Interviewer: A tryptophan on one of the target's helices, next to a histidine, marks this site. The target is a SEC-C domain protein from Peptostreptococcus: MLFQEWKNISENQASEEAEVKFWEEFLRAETYIYNDILNNKTQLVAGKVSDLAEKYNTSPEYFMGFLDGINESIEMTQDLEKIELDTQINIKIDWEKLYYNMVNVEAHWLYGLKGWEDILTEKVRKQIKKDHNRSKMVIKDDKVGRNDLCPCGSGKKYKKCCGK

The starting binder is a nanobody, numbered sequentially: QVQLVESGGGSVQAGGSLRLSCAASGVTPSWGTMGWFRQAPGKQREFVAAINLILGETYYADSVKGRFTITRDNAKNTMYLQMDSLKPEDTAVYYCNALKPESATRAENYWGQGTQVTVSS

This is the structural model for those sequences.
Amino acid sequence: MLFQEWKNISENQASEEAEVKFWEEFLRAETYIYNDILNNKTQLVAGKVSDLAEKYNTSPEYFMGFLDGINESIEMTQDLEKIELDTQINIKIDWEKLYYNMVNVEAHWLYGLKGWEDILTEKVRKQIKKDHNRSKMVIKDDKVGRNDLCPCGSGKKYKKCCGK
Amino acid sequence: QVQLVESGGGSVQAGGSLRLSCAASGVTPSWGTMGWFRQAPGKQREFVAAINLILGETYYADSVKGRFTITRDNAKNTMYLQMDSLKPEDTAVYYCNALKPESATRAENYWGQGTQVTVSS
Repeated sequence: MLFQEWKNISENQASEEAEVKFWEEFLRAETYIYNDILNNKTQLVAGKVSDLAEKYNTSPEYFMGFLDGINESIEMTQDLEKIELDTQINIKIDWEKLYYNMVNVEAHWLYGLKGWEDILTEKVRKQIKKDHNRSKMVIKDDKVGRNDLCPCGSGKKYKKCCGK
Repeated sequence: QVQLVESGGGSVQAGGSLRLSCAASGVTPSWGTMGWFRQAPGKQREFVAAINLILGETYYADSVKGRFTITRDNAKNTMYLQMDSLKPEDTAVYYCNALKPESATRAENYWGQGTQVTVSS
């Protein structure tokens, strides 16, 4: 129910103008949540959905959007379709995976947050960015090496993915 | 159909300026991000600058901060990279990039053909 409401909002805006306004509002709300989490090193996000949405000064639907975005960066993936307003959630963030995923979709406004500086070392952050940039280099040239990262973004070597 | 066409590359002396343009067709604000990457001979492609098409926020690699400025002209659907105080280290092929979201965790990259920038000492 709540996840379906989030999907309907994110996928069914009435016009291009409404879509831009929606994404601006959601991206700002999402950034507030991540900035708070990173600054407080809140690795364990726990509480009732309604309480957490109120804590972060956002709607339950936008909080569900946050959960959707982080779901592949937590230790135990949640079944988003079973989450409702009164559901008690307890998620543990994998900091390195979260950073990797933010870089991989080029979410500069998230992985550029200053709170990262006290969570992951500069060496780790630079290595993740380097690995991402390398994968883009391979896509540029149609002569992809067999052991190179696949240009599809799977994280697999080319010979194990698009190079069959 | 997405097309990204760079222009404005060339040769310049160290300390000089160039302005790159990326004419984009088929790219809308809901795409999220456009940006510039560069690749020098024998090196990995590296991030230069990006602009969030929704939020309007800009981001720069440390090596170009304070010298380069990314902007977008919404009316012309064109992105610019103003490059000031150029150094020989900035010599590279510069690529325009647009990121098309496919899901919350996956996106497709689109690239222009590249434009050469050469900075002589």

How do they meet?

Designer: The binder's CDR2 lies against that pair, Trp109 and His108, and the target helix bearing Trp23 and Leu27. CDR1, CDR3 and the framework add contacts. All structures and binding outcomes here are computed, not measured.

Interviewer: The first trial is Leu55Phe in CDR2, where leucine rests on the target's Arg28 and Trp109. Which way does predicted affinity shift?

Designer: Neither way; it is expected to stay about the same. Phenylalanine keeps the target's Arg28 and trades Trp109 for Leu27, apparently an even exchange. The starting design remains the incumbent, the best so far.

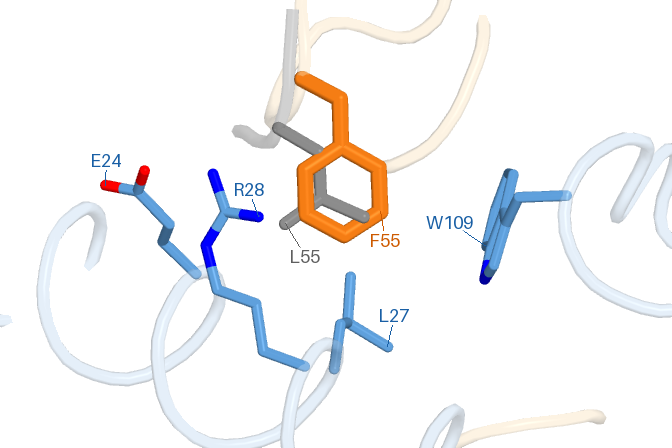
Leu55Phe near the target's Leu27, Arg28 and Trp109, with the old side chain gray, the new orange and target residues blue. These views use one predicted model apiece and draw its polar contacts as dashes; the discussion ignores those that don't recur across predictions.

Interviewer: Next is Thr28Asn/Tyr59Gly. In CDR1, Thr28 grazes the target's Glu16; in CDR2, Tyr59 packs against its His108 and Trp109. The effect?

Designer: Neutral, by prediction, so the incumbent stays. Asn28 finds no steady partner, and packing around the target's His108 thins. New hydrogen bonds may compensate, from binder Thr33 to the target's Glu106 backbone and from the binder's Glu57 backbone to His108.

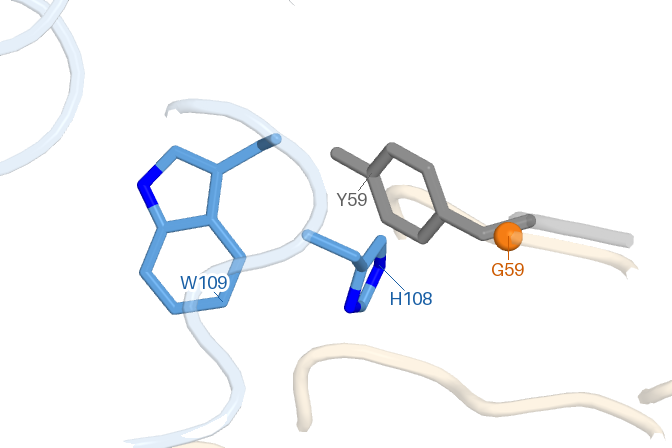
Tyr59Gly beside the target's His108 and Trp109.

Interviewer: Take Ser30Ala/Thr33Ala/Asn52Gly. In CDR1, Ser30 meets the target's Glu19, and Thr33 brushes its Glu106, His108 and Trp109. CDR2's Asn52 rests on that tryptophan. Help or hurt?

Designer: Hurt, the prediction says, and no reliable pose emerges. Stripping three small polar groups may loosen the fit, but I cannot single one out.

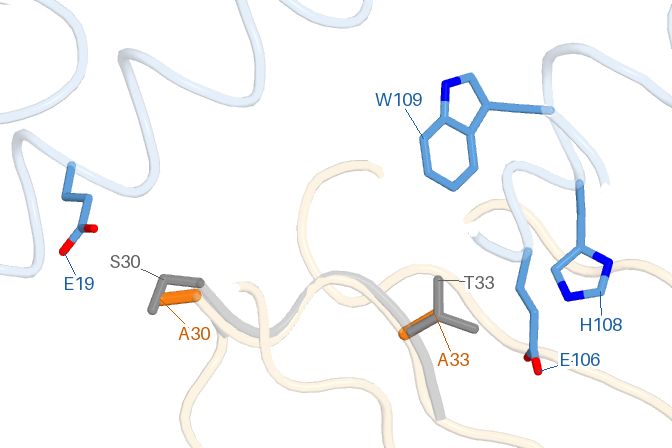
Ser30Ala and Thr33Ala, laid onto the incumbent's pose, near the target's Glu19, Glu106, His108 and Trp109.

Interviewer: Ser30Lys/Leu55Val/Asn109Ser changes the serine on the target's Glu19, the leucine on its Arg28 and Trp109, and a CDR3 asparagine hydrogen-bonded to its Lys136. Is it predicted to bind more tightly, and so worth synthesizing?

Designer: No, it is predicted to bind worse. Lysine near glutamate sounds attractive, but the variant's placement is too uncertain to show any pairing or explain the drop.

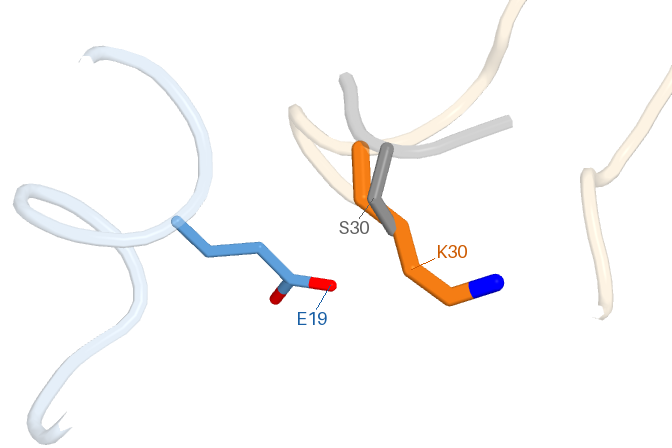
Ser30Lys, laid onto the incumbent's pose, by the target's Glu19.

Interviewer: Now Pro29Asn/Thr33Trp/Thr105Phe. CDR1's Pro29 sits on the target's Val20, Thr33 skims its Glu106, His108 and Trp109, and CDR3's Thr105 skims its Gly69, Glu72 and Val105. Is this expected to attach better?

Designer: No, it is predicted to attach less well, with no dependable pose. Two big rings might crowd the interface, or losing proline might loosen CDR1.

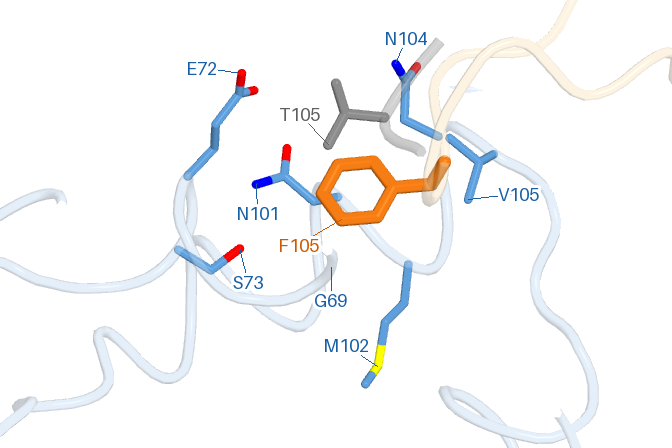
Thr105Phe, laid onto the incumbent's pose, near the target's Gly69, Glu72, Asn101 and Val105.

Interviewer: Asn52Ser alone shortens the CDR2 residue lying on the target's Trp109. Where does computed affinity go?

Designer: Downward; it is predicted to drop, and the pose becomes uncertain. Glycine here was also part of a losing variant, so asparagine may support the tryptophan contact or the loop's shape in a way smaller residues cannot.

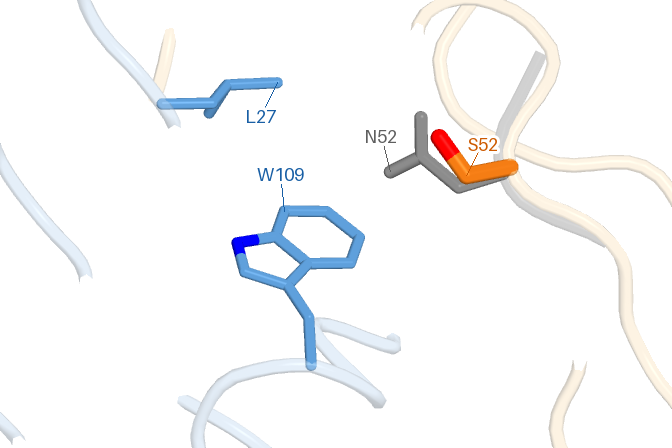
Asn52Ser, laid onto the incumbent's pose, near the target's Leu27 and Trp109.

Interviewer: Consider Leu55Arg/Tyr59Phe/Asn109Ile. On the target, the leucine touches Arg28 and Trp109, the tyrosine touches His108 and Trp109, and the asparagine bonds to Lys136. Your verdict?

Designer: Negative, as modelled, without a trustworthy pose. Arginine beside the target's Arg28 could be repelled, though the other substitutions may contribute.

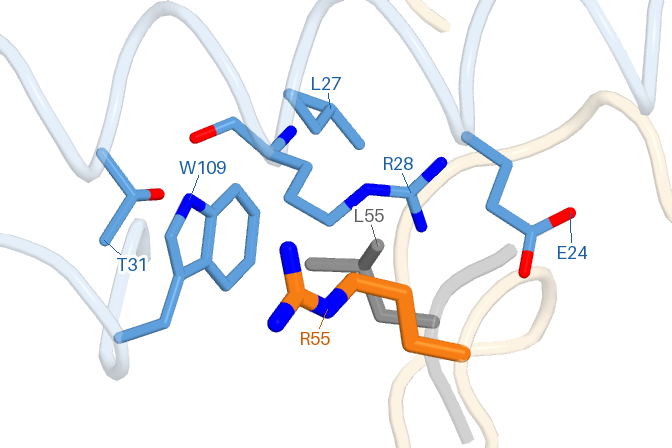
Leu55Arg near the target's Glu24, Leu27, Arg28 and Trp109.

Interviewer: Leu55Tyr/Arg106Tyr replaces that leucine on the target's Arg28 and Trp109, plus a CDR3 arginine just reaching its Val105. Would that help or hurt?

Designer: It is expected to hurt, and the placement is doubtful. Phenylalanine was tolerated at binder position 55, so I suspect the added hydroxyl or the change at 106 more than the ring.

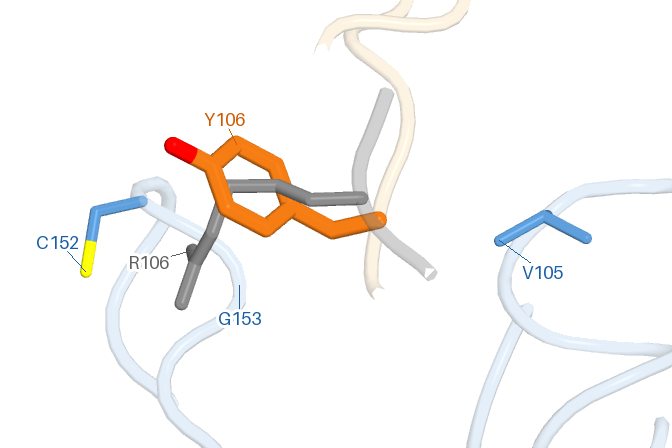
Arg106Tyr, laid onto the incumbent's pose, near the target's Val105, Cys152 and Gly153.

Interviewer: What about Ile54Met/Thr105His? CDR2's Ile54 nestles among the target's Val20, Trp23, Glu24 and Leu27, while Thr105 lightly meets its Gly69, Glu72 and Val105. Is it worth making?

Designer: No, predicted binding is weaker, with no convincing pose. Flexible methionine may fit that helix less well than branched isoleucine, or histidine may be too bulky.

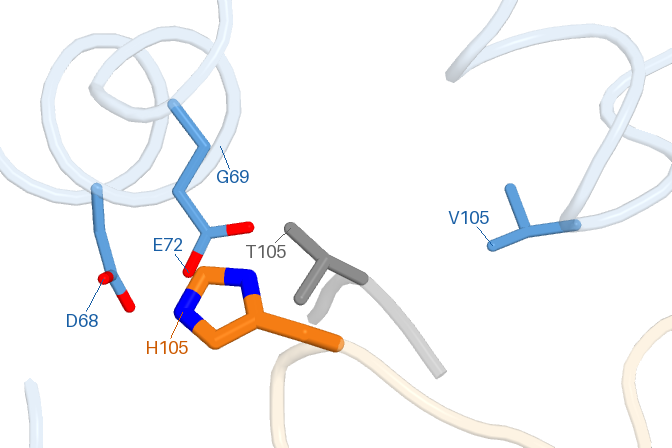
Thr105His, laid onto the incumbent's pose, near the target's Asp68, Gly69, Glu72 and Val105.

Interviewer: Ile54Phe changes only that isoleucine against the target's Val20, Trp23, Glu24 and Leu27. Is the binder predicted to hold on better?

Designer: No, less well by prediction, and again the pose is unsettled. Both residues are hydrophobic, so I infer that size and shape matter here.

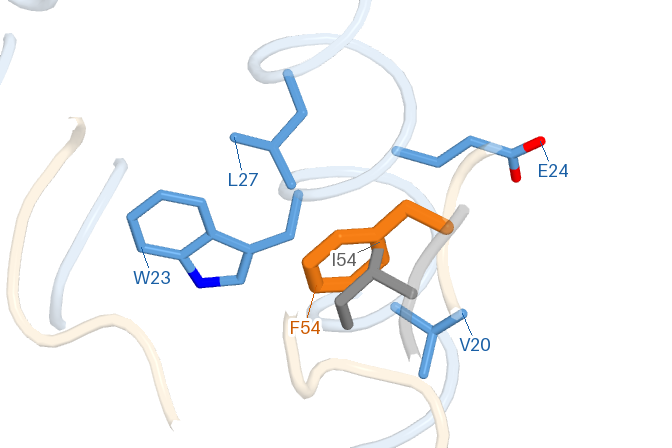
Ile54Phe among the target's Val20, Trp23, Glu24 and Leu27.

Interviewer: Pro101Tyr/Asn109Leu lies in CDR3. The proline has no steady target contact, and the asparagine hydrogen-bonds to the target's Lys136. Predict the direction of affinity.

Designer: Upward; it is expected to rise a great deal, and this becomes the incumbent. Tyr101 packs against the target's Trp23, Leu27, Val105 and Trp109 and hydrogen-bonds to its Glu30, chemistry that suits a hydrophobic patch with an acidic edge. Leu109 gives up its predecessor's bond and makes only glancing contact, while binder Asn97 gains a bond to the target's Glu106. Tyrosine looks like the main contributor, though it is not isolated.

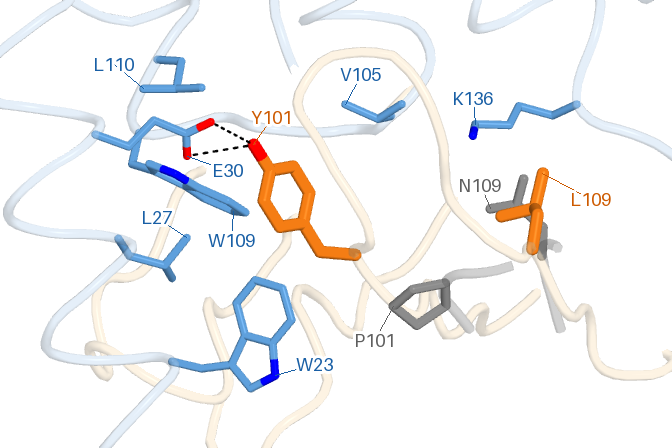
Pro101Tyr/Asn109Leu with the target's Trp23, Leu27, Glu30, Val105, Trp109 and Lys136.

Interviewer: On that incumbent comes Gly32Ser, at a CDR1 glycine with no lasting target contact. In a word?

Designer: Positive, the prediction says, and it is carried forward. Serine now touches the target's Trp109, plausibly filling a small gap or steadying the loop, although the binder's Thr28 and Phe37 each lose a contact.

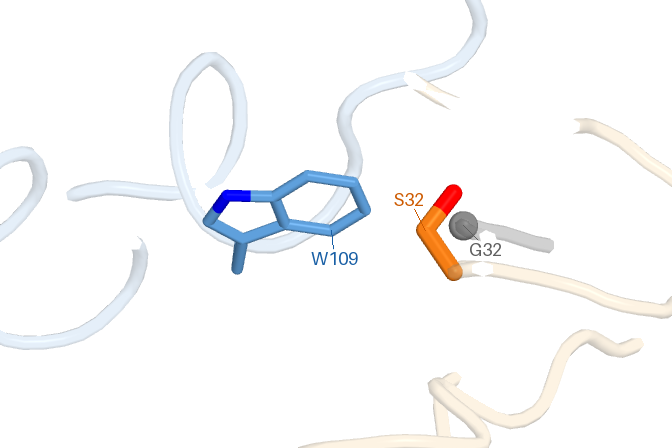
Gly32Ser beside the target's Trp109.

Interviewer: Then Tyr101Leu/Thr105Asn. The tyrosine contacts the target's Leu27, Val105 and Trp109 and bonds to its Glu30; the threonine now packs against its Glu72 and Asn101. Help or hurt?

Designer: Hurt, and badly, by prediction, so the incumbent stands. Leucine reaches only the target's Trp23 and Leu27, and asparagine merely grazes its Asp68. Binder Ser32 also loses the target's Trp109. Hydrophobicity without tyrosine's reach and hydroxyl seems insufficient, though the asparagine may share the blame.

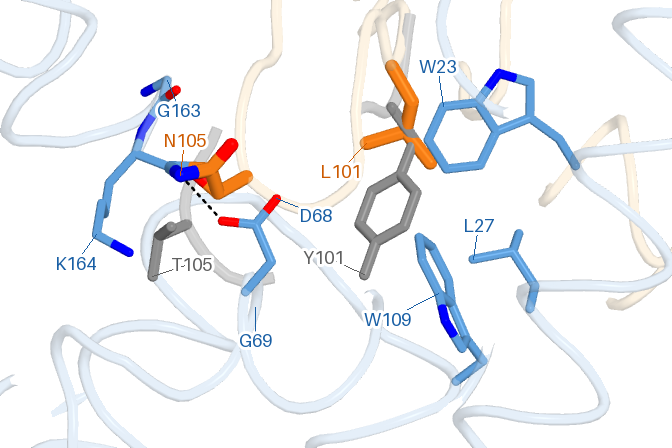
Tyr101Leu/Thr105Asn near the target's Trp23, Leu27, Asp68, Gly69 and Trp109.

Interviewer: Thr28Lys/Ser30Asn/Thr33Phe is all in CDR1. On the target, Thr28 brushes Glu16, Ser30 meets Glu19 and Val20, and Thr33 skims Glu106, His108 and Trp109. Worth synthesizing?

Designer: No, it is predicted to bind far worse. Lys28 finds no steady partner, and Asn30 touches the target's Glu19 and Trp23. Phe33 presses on its Glu106 and Trp109, while the binder's Ser32 and Asn52 lose that tryptophan. The ring may displace them, and tryptophan at binder position 33 also appeared in a losing variant.

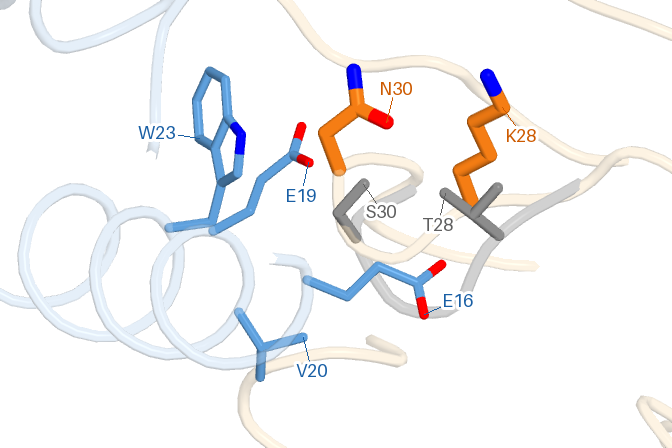
Ser30Asn and Thr28Lys near the target's Glu16, Glu19, Val20 and Trp23.

Interviewer: Take Thr28Arg/Leu99Ile/Thr105Ala. Thr28 brushes the target's Glu16; in CDR3, Leu99 lies on its Val105 and Glu106, and Thr105 on its Glu72 and Asn101. Is this expected to attach better?

Designer: Yes, it is predicted to, and it becomes the incumbent. Binder Arg28 forms salt bridges with the target's Glu16 and Glu19, and binder Ser30 gains a hydrogen bond to Glu19. Ile99 keeps only the target's Glu106, Ala105 keeps both partners, and the binder's Asn52 and Leu55 slip off Trp109. The salt bridges are a plausible reason, since arginine's long, forked side chain can span two acids, but the three substitutions share the credit.

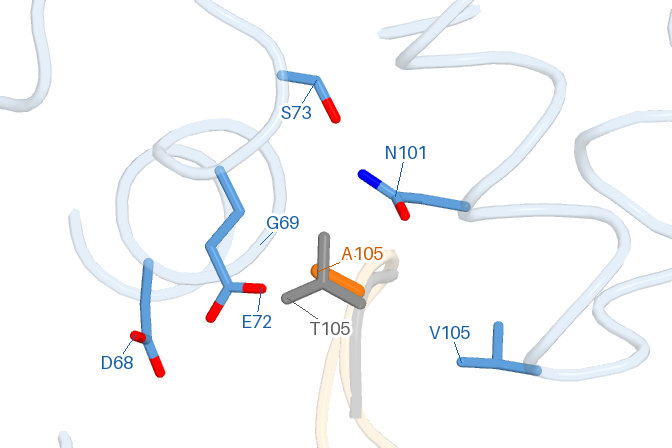
Thr105Ala near the target's Gly69, Glu72, Asn101 and Val105.

Interviewer: Now Ile54Val/Tyr59Gln/Tyr101His. On the target, Ile54 touches Trp23, Glu24 and Leu27, Tyr59 touches His108, and Tyr101 spans Trp23, Leu27, Val105 and Trp109 while bonding to Glu30. Which way does modelled affinity move?

Designer: Downward; it is predicted to drop steeply. Valine keeps the same partners, and glutamine keeps the target's His108 and adds a bond to its Tyr111. Histidine retains the target's Val105 and Trp109, bonding to the Val105 backbone, but loses Trp23, Leu27 and Glu30. As with leucine, covering only part of tyrosine's patch is the likeliest cause.

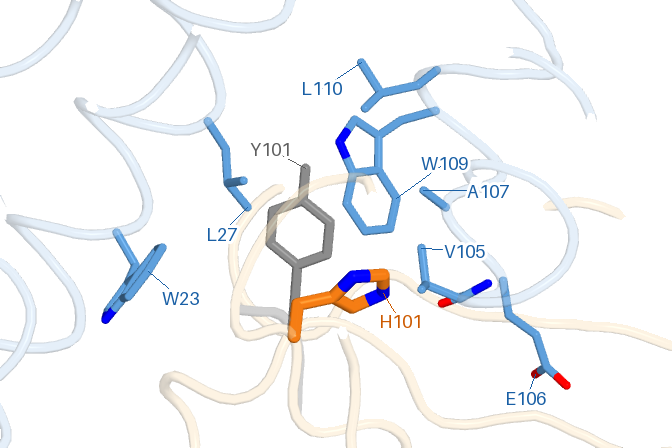
Tyr101His near the target's Trp23, Leu27, Val105 and Trp109.

Interviewer: Which design is best overall?

Designer: The one carrying Thr28Arg/Gly32Ser/Leu99Ile/Pro101Tyr/Thr105Ala/Asn109Leu. It is predicted to bind far better than the start, with a confidently modelled interface. Its sequence is: QVQLVESGGGSVQAGGSLRLSCAASGVRPSWSTMGWFRQAPGKQREFVAAINLILGETYYADSVKGRFTITRDNAKNTMYLQMDSLKPEDTAVYYCNAIKYESAARAELYWGQGTQVTVSS

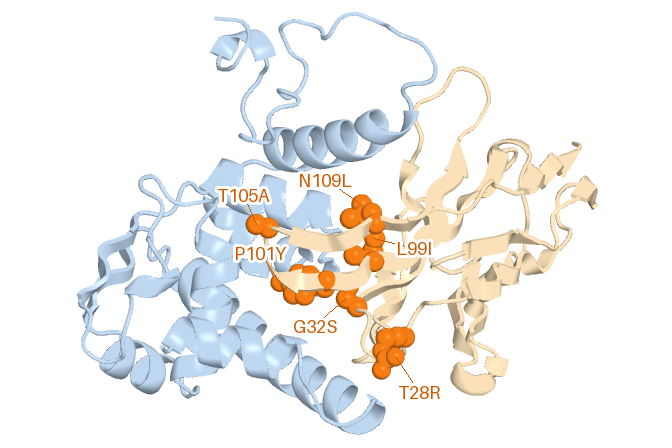
The final complex, target pale blue and binder pale orange, with side chains that differ from the start as orange spheres.

Interviewer: What does this target want from a binder?

Designer: The predictions favor tyrosine at binder position 101, bridging the target's Trp23, Leu27, Val105 and Trp109 and bonding to its Glu30. Around it, they favor serine at 32 against the target's Trp109, isoleucine at 54 on the Trp23 helix, and asparagine kept at 52.

The target's acidic patches appear to suit arginine. In the final model, binder Arg28 pairs with Glu16 and Glu19, and binder Arg106 with Asp68 and Glu72. The binder's Ser30 and Asn97 add hydrogen bonds to the target's Glu19 and Glu106. Small residues suit binder position 105, while 55 tolerates phenylalanine and 59 appears forgiving.

The predictions argue against phenylalanine at binder position 54 and serine at 52. Less firmly, since these came with other substitutions, they disfavor replacing Tyr101 or putting rings at 33 and 105.